# Designing a nanobody against a Lentilactobacillus HicB antitoxin

The nanobody covers a surface formed by a β-strand, a neighbouring helix and nearby loops, where hydrophobic and aromatic side chains lie among charged ones. This surface belongs to the target, a HicB family antitoxin from a Lentilactobacillus toxin-antitoxin system.

Target sequence: MKRQKNIVIYPAVFDPDVGGINVTFPDVPEAITFGKNDNDAAYYANDVLGLVLANRKNLPKSSTVKDIKLTDGQYVVMIAVDLDEAKKKIKSPTVRKNTTIPADLDEKAREAGINFSEVLTEALKDKLDE

Starting nanobody: DVQLVESGGGLVQAGGSLRLSCAASGFTFSLSPLYWGRQAPGKGREWVSDINHLGDRKYYASSVKGRFTISRDNAKNTLYLQMNNLKPEDTALYYCVKPQLSGGKVIPVWGQGTQVTVSS

Modelled complex:
């Protein structure tokens, strides 16, 4: 098991409301979401936090839970994000590449319904040890 | 600055359909949940539907469930509301809404609204 090399943890404020739970992050004001219940809210809290932070050069400081001011009904949930996994979720820009392959391979691949771009991408990732 | 510009409203006969759009700018659209709200004449504002940032969780008021469909296109920074089987009770000013953190509280940011009028 790899140690948590790129795990960051931030406190989320869960704020119950009619119909769900609003989620905010004192240290990451751009990360706002909601969920139907605690589990749903935690799931989307992780996802939105990762999206906001994945490509940042400088990460904000994480507040100490004791220093977060809460109003009635609010509570803190610590949200951990694997930034390497979050980066994988962000769509990379794509470029067009012109290439040639053997004609019989092309025919077999088309008959099999193979997505050439997906195969090329996976093969390149394997060669680059990614 | 956040801007939310609704369009697609109009006059429609009962049983008809309309598709509302909300063009958004001034924030990272794909990171924000969004809502539709409405205000009927002489009534307070009513929540209609909301959608999370990914578009894979959608919620509806009971009065519109099964008839309205919320959706979003994060590539175009646009929120949609497909309204089918419209009823006179759906007559209202419809608003696109974004939550925003201000002073430790989540507050709504409202657009200017688009009028939907359903004749019987």
């Amino acid at each position: 098991m790899k140690r948590q090399k790129n795990i960051v943890i931030y406190p989320a404020v869960f704020d119950p409301d009619v119909g769900g739970i609003n989620v905010t992050f004192p240290d990451v004001p751009e990360a706002i979401t909601f969920g139907k219940n605690d589990n749903d809210a935690a799931y989307y809290a992780n996802d939105v936090l990762g999206l906001v932070l994945a490509n940042r050069k400088n990460l904000p400081k994480s507040s100490t839970v004791k220093d977060i001011k809460l109003t009635d009904g609010q509570y803190v949930v610590m949200i951990a994000v694997d930034l390497d996994e979050a980066k994988k979720k962000i769509k990379s820009p794509t470029v067009r590449k012109n290439t040639t392959i053997p004609a019989d391979l092309d025919e077999k691949a088309r008959e099999a319904g193979i997505n050439f771009s997906e195969v090329l991408t996976e093969a390149l990732k394997d060669k680059l040890d990614e | 600055d956040v801007q939310l510009v609704e369009s697609g409203g109009g006059l429609v006969q009962a049983g008809g359909s309309l598709r509302l759009s909300c063009a958004a700018s001034g924030f990272t659209f794909s990171l924000s949940p969004l809502y539709w709200g409405r205000q009927a004449p002489g009534k307070g504002r009513e929540w209609v539907s909301d959608i999370n940032h990914l578009g894979d969780r959608k919620y509806y008021a009971s009065s519109v469930k099964g008839r309205f469909t919320i959706s979003r296109d994060n590539a175009k920074n646009t929120l949609y509301l497909q309204m089918n089987n419209l009823k006179p009770e759906d007559t209202a000013l419809y608003y696109c809404v974004k939550p925003q953190l201000s002073g430790g509280k989540v507050i709504p940011v409202w657009g200017q609204g688009t009028q939907v009028t359903v004749s019987s």

All structures here, and all verdicts on whether binding rises, falls or holds, are computed rather than measured. Residues are numbered sequentially along each chain, without an antibody numbering scheme. Every mutation is made in the nanobody, and each variant is built from and compared with the reference, the best design up to that point.

1. Gln100, in the binding loop CDR3, only grazes the target's Ile32. What does Q100D do? Predicted binding is essentially unchanged, and the starting design remains the reference. The aspartate is just as marginal a neighbour of Ile32, which may be why shortening the side chain and adding a charge matter so little.

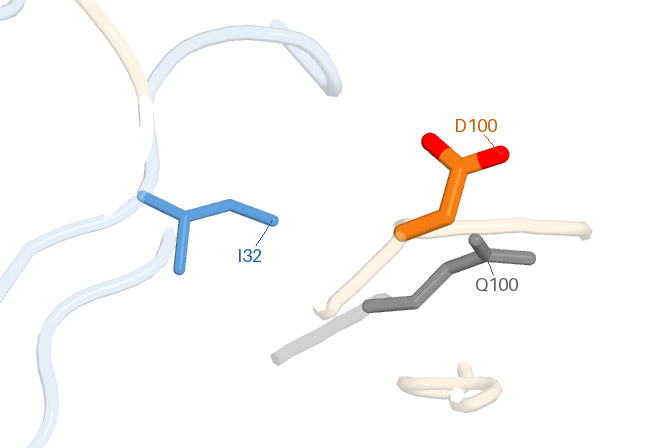
Q100D beside target Ile32, with the old side chain in gray, the new one in orange and the target in blue. Throughout, dashed lines are the polar contacts of just the one model drawn; some don't hold up in repeat predictions, and the text doesn't count them.

2. Leu31 in CDR1 rests against Leu51 and Val52 of the target helix. How does L31Y fare? The modelled interface improves, and this variant becomes the reference. Tyrosine meets the same residues, so the gain plausibly comes from a broad ring covering the hydrophobic patch better than a branched side chain.

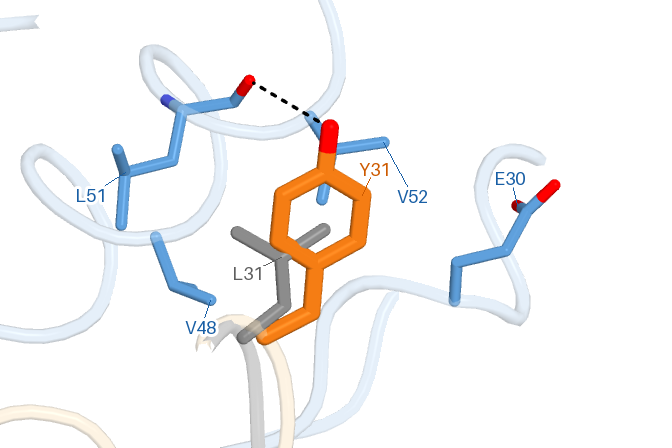
L31Y with target Glu30, Val48, Leu51 and Val52.

3. The binder's Tyr31 now lies on target Leu51 and Val52, while its Tyr35 brushes target Asn22 and Phe34. What follows from Y31G with Y35W? Computed binding goes down sharply. No reliable placement emerges for the nanobody, so its contacts cannot be read. Glycine removes the ring from the hydrophobic patch and tryptophan may crowd its surroundings, but their effects cannot be separated.

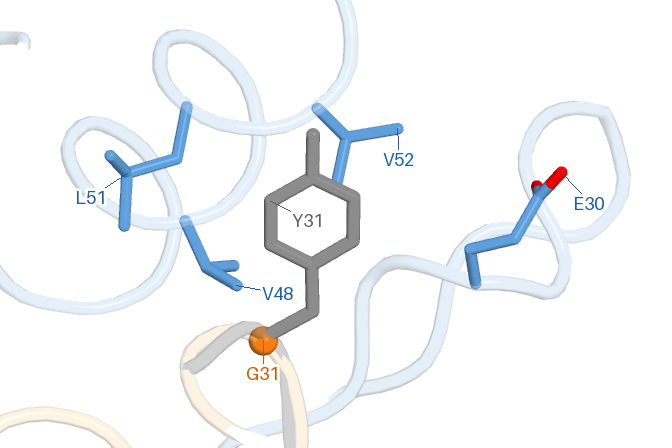
Y31G laid onto the earlier design's pose, with target Glu30, Val48, Leu51 and Val52.

4. Pro108 in CDR3 has no lasting contact with the target. What is the effect of P108R? It is predicted to be advantageous and is carried forward. The arginine finds no regular partner on the target either, so the contacts do not explain the gain.

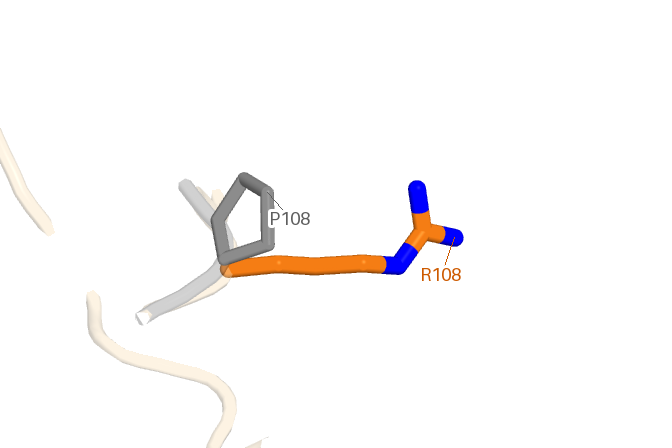
P108R, with no target residue close enough to be drawn.

5. Asp56 in CDR2 sits against Tyr44 of the target helix. How does D56W compare? The modelled interface deteriorates badly. The nanobody shifts, and the tryptophan lies against target Lys89 instead. A bulky indole probably cannot be accommodated where the small, polar aspartate sits.

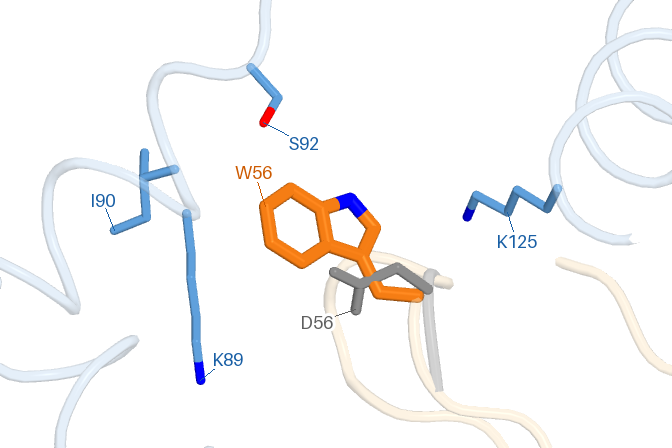
D56W with target Lys89, Ile90, Ser92 and Lys125, the old binder laid onto the new pose.

6. Ile51 in CDR2 makes only glancing contact with target Phe34. What happens with I51F? Predicted binding is reduced. The new ring is no more engaged with Phe34, although the binder's Asn52 gains contact with target Tyr44. The contacts offer no clear cause, but the larger side chain may disturb the nanobody's own packing beneath the loop.

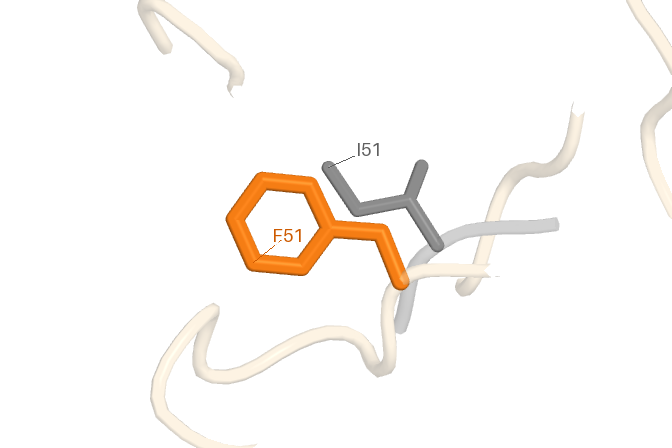
I51F, with no target residue near enough to appear.

7. The binder's Tyr31 still covers target Leu51 and Val52. What comes of removing its hydroxyl with Y31F? This variant outperforms the reference in silico and replaces it. Phenylalanine keeps the same partners, which suggests that the ring is the useful part and that a polar hydroxyl is a burden beside this nonpolar patch.

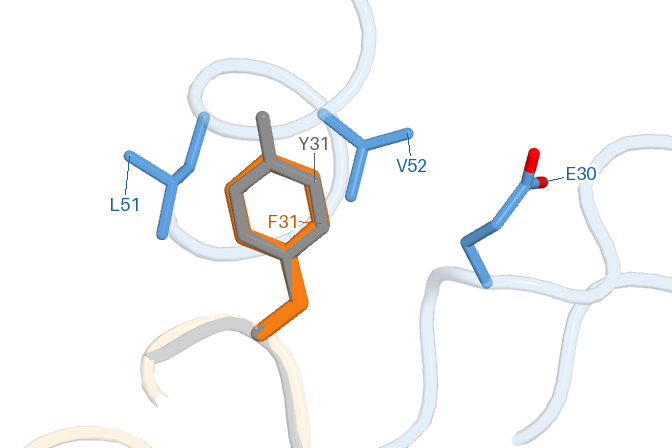
Y31F with target Glu30, Leu51 and Val52, the old binder laid onto the new pose.

8. Pro33 in CDR1 lies along Ile32, Thr33 and Phe34 of the target strand, and the binder's Tyr35 skims target Asn22. What do P33N and Y35R do together? Predicted binding is greatly improved, and both mutations enter the reference. Asn33 keeps proline's contacts, while Arg35 has no consistent target partner. The backbones of the binder's Asn33 and Phe31 now hydrogen-bond to the backbone of target Ile32. Phe31 also reaches target Glu30, and binder His53 settles against target Thr33. In exchange, binder Arg57 loses its packing against target Asp40, and binder Tyr59 its hydrogen bond to the backbone of target Lys36. Proline lacks a backbone NH, so replacing it may let CDR1 pair with the strand, though neither mutation can be credited alone.

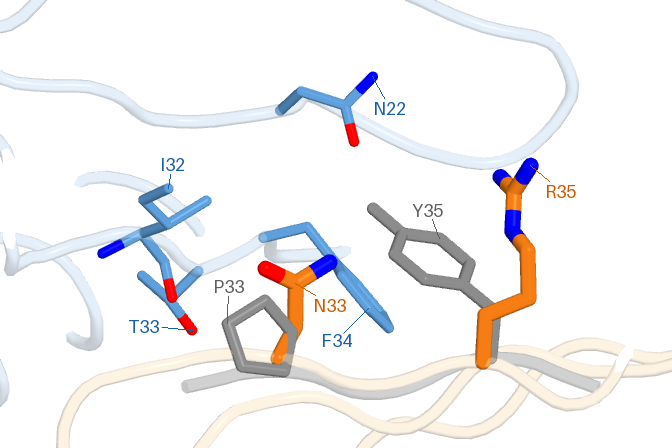
P33N and Y35R with target Asn22, Ile32, Thr33 and Phe34.

9. His53 in CDR2 hydrogen-bonds to target Thr33 and Asp47 and nestles against target Tyr44 and Val48. How does H53F turn out? It is predicted to be severely damaging, and the complex takes no dependable arrangement. Phenylalanine offers a ring without histidine's nitrogens, so it probably leaves the polar groups between strand and helix unsatisfied.

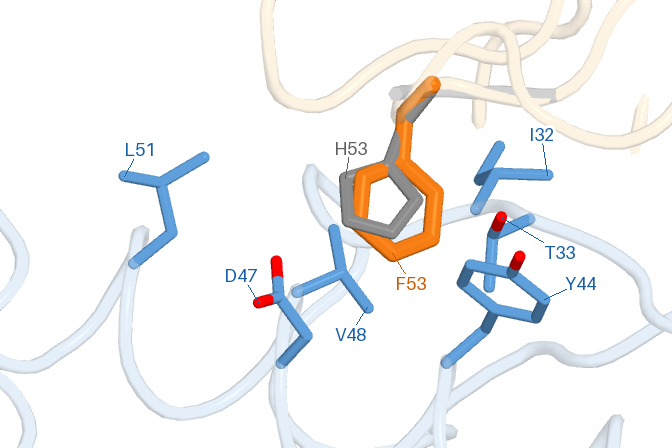
H53F laid onto the earlier design's pose, with target Ile32, Thr33, Tyr44, Asp47, Val48 and Leu51.

10. The binder's Phe31 contacts target Glu30, Leu51 and Val52, its Asn33 follows the target strand, and both bond to the backbone of target Ile32. What if F31L and N33P restore the starting residues? Computed binding falls steeply. Leucine still meets Leu51 and Val52, and proline still lies along the strand, but the backbone hydrogen bonds and the Glu30 contact disappear. In CDR2, His53 packs less against target Thr33 and Asp47, and Leu54 leaves Asp47. Since the binder's Arg35 is still present, it evidently cannot make up for these reversions.

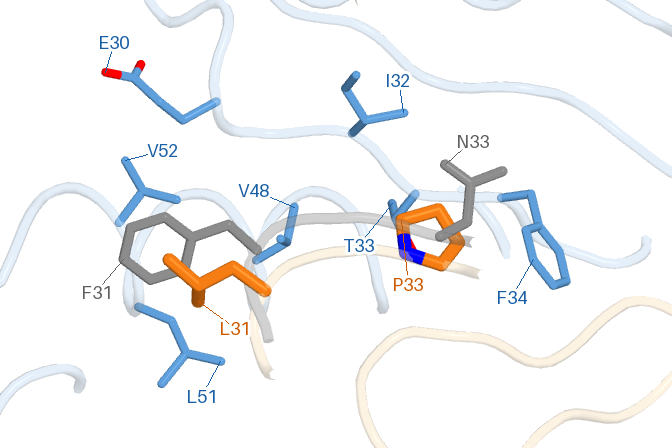
F31L and N33P with target Glu30, Ile32, Thr33, Phe34, Val48, Leu51 and Val52.

11. The binder's Ser32 lightly touches target Ile32, while its Asn33 bonds to that residue's backbone and lies along the strand. What results from S32L with N33F? The variant underperforms in silico by a wide margin, and the nanobody moves. Leu32 now leans on target Ile32 and Phe33 on target Thr33 and Phe34, but the backbone pairing is lost, as is a hydrogen bond from binder His53 to Thr33. New contacts with target Tyr44 and Asn22 do not compensate. The added bulk at either position, or both, may push CDR1 out of register.

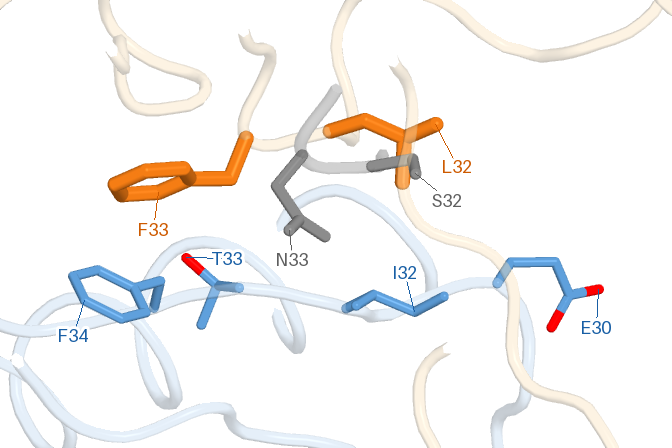
S32L and N33F with target Glu30, Ile32, Thr33 and Phe34.

12. The binder's Asn33 touches target Ile32, Thr33 and Phe34 and pairs with the Ile32 backbone. What does N33I do by itself? Predicted binding is much reduced. Isoleucine retains those contacts, including the backbone hydrogen bond, so they do not account for the loss. A free backbone NH is apparently not enough, and a β-branched, nonpolar side chain may suit this spot less well than asparagine.

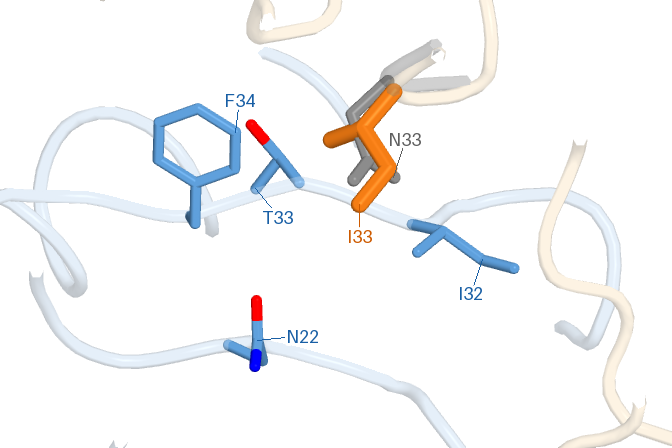
N33I with target Asn22, Ile32, Thr33 and Phe34.

13. Phe31 in CDR1 spans target Glu30, Leu51 and Val52 and bonds to the backbone of target Ile32. How does the interface respond to F31I? In the model, it deteriorates markedly. Isoleucine reaches the same side-chain partners, but neither it nor binder Asn33 bonds to Ile32. CDR2 loses some packing against target Thr33 and Asp47, although binder Tyr59 regains its bond to target Lys36. Branching close to the backbone may hold the loop differently from a flat ring.

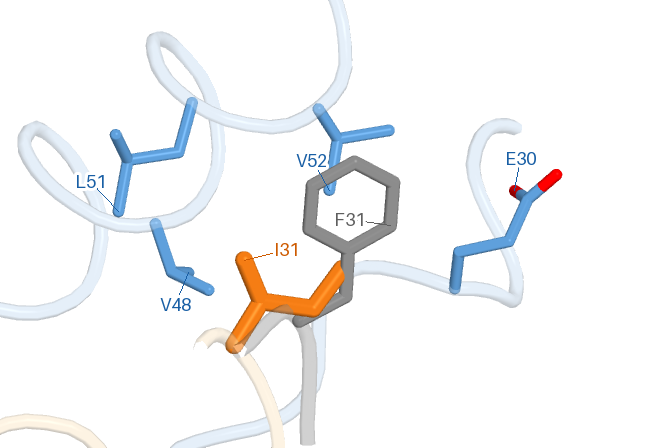
F31I with target Glu30, Val48, Leu51 and Val52.

14. What about F31L alone, which replaces the same ring on target Glu30, Leu51 and Val52 with a side chain that branches farther out? Computed binding goes far down. Leucine keeps those partners and the backbone bond to target Ile32, and even adds target Val48, while binder Asn33 loses its packing against Ile32. So small a change in contacts hardly explains the drop, but the variants at this position together point to a preference for an aromatic ring.

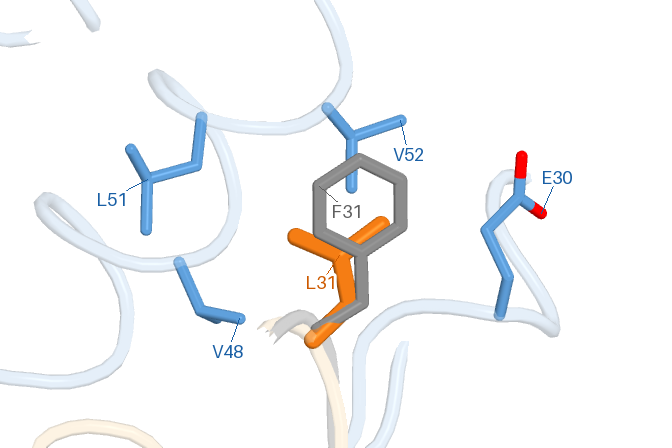
F31L with target Glu30, Val48, Leu51 and Val52.

15. Pro99 in CDR3 presses against target Ile32. Where does P99M lead? The mutation is predicted to be highly damaging. Methionine scarcely reaches Ile32, and contacts rearrange in CDR2, where Leu54 leaves target Asp47 and Arg57 trades packing against target Phe34 for Asp40. Proline's compact, rigid ring probably both fits Ile32 and shapes CDR3 in a way that a flexible chain cannot.

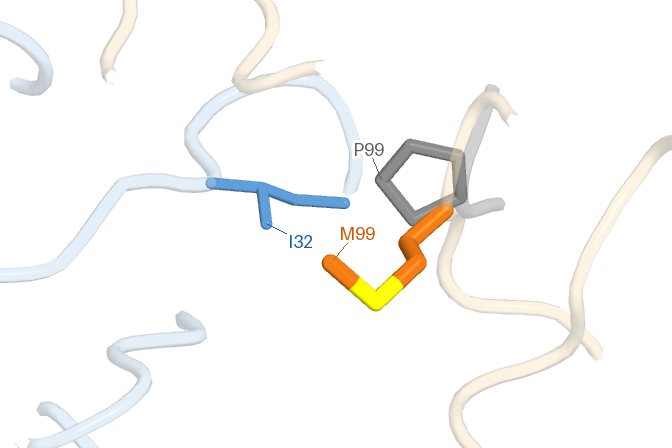
P99M with target Ile32.

16. Ser30 in CDR1 is just within reach of target Leu51. How does S30Y perform? It underperforms the reference in silico. The tyrosine does settle against Leu51, so the contacts alone do not explain the result. Fitting a large ring at this edge may cost more than the added contact returns.

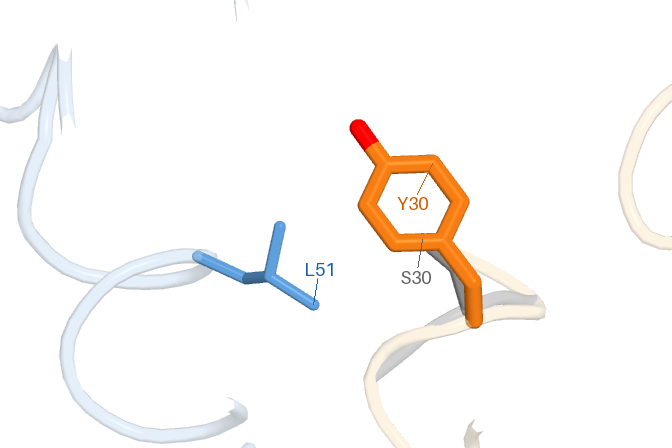
S30Y with target Leu51.

17. Asn52 in CDR2 rests on target Phe34 and hydrogen-bonds to its backbone. What is the consequence of N52L? Predicted binding is strongly reduced. Leucine, whose side chain cannot form that bond, turns to target Tyr44. CDR1 loses its pairing with target Ile32 and its contact with target Glu30, despite new hydrogen bonds from binder Asn33 to target Thr33 and from binder Arg57 to Tyr44. The amide of Asn52 likely helps align both loops on the strand.

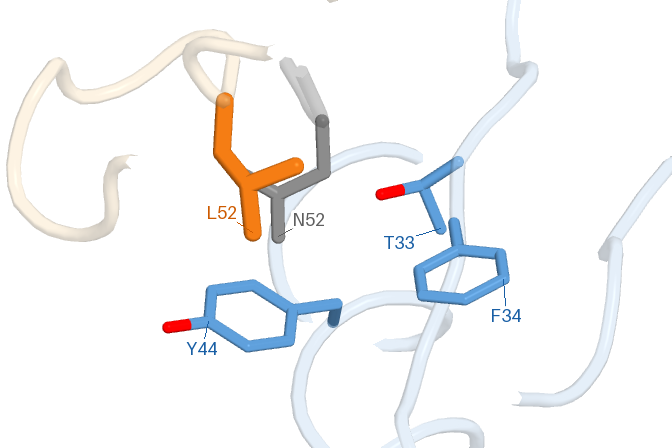
N52L with target Thr33, Phe34 and Tyr44.

The best design overall is variant 8, which carries L31F, P33N, Y35R and P108R relative to the start. Its predicted binding is far better than the starting nanobody's, and its interface is modelled with confidence.

Final sequence: DVQLVESGGGLVQAGGSLRLSCAASGFTFSFSNLRWGRQAPGKGREWVSDINHLGDRKYYASSVKGRFTISRDNAKNTLYLQMNNLKPEDTALYYCVKPQLSGGKVIRVWGQGTQVTVSS

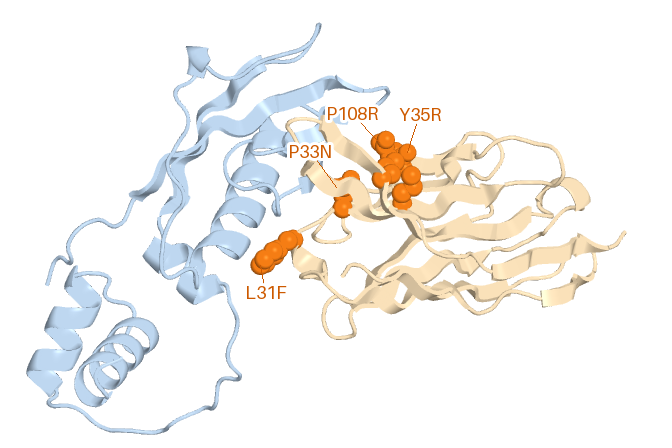
The whole final complex, with the target in pale blue, the binder in pale orange and the side chains that differ from the start as orange spheres.

For this target, the predictions favor a binder that pairs its CDR1 backbone with the strand at Ile32 while covering the adjacent helix. Binder position 31 does best with an aromatic ring over target Leu51 and Val52, with phenylalanine ahead of tyrosine and well ahead of leucine or isoleucine. At position 33, the favored residue is asparagine, which is small and polar and has a free backbone NH. Arginines at 35 and 108 belong to the best design without steadily touching the target, and only Arg108 shows a computed benefit on its own.

In CDR2, the predictions favor side chains that can hydrogen-bond: Asn52 for the backbone of target Phe34, and His53 for target Thr33 and Asp47. Around them, the binder's Leu54, Asp56 and Arg57 gather on target Tyr44, its Asp50 and Tyr59 meet Phe34, and Arg57 forms a salt bridge with target Asp40. In CDR3, compact Pro99 covers target Ile32 and Leu101 lies against target Pro29. The models argue against hydrophobic replacements at binder positions 33, 52 and 53, large aromatics at 30, 51 and 56, and a long, flexible side chain at 99.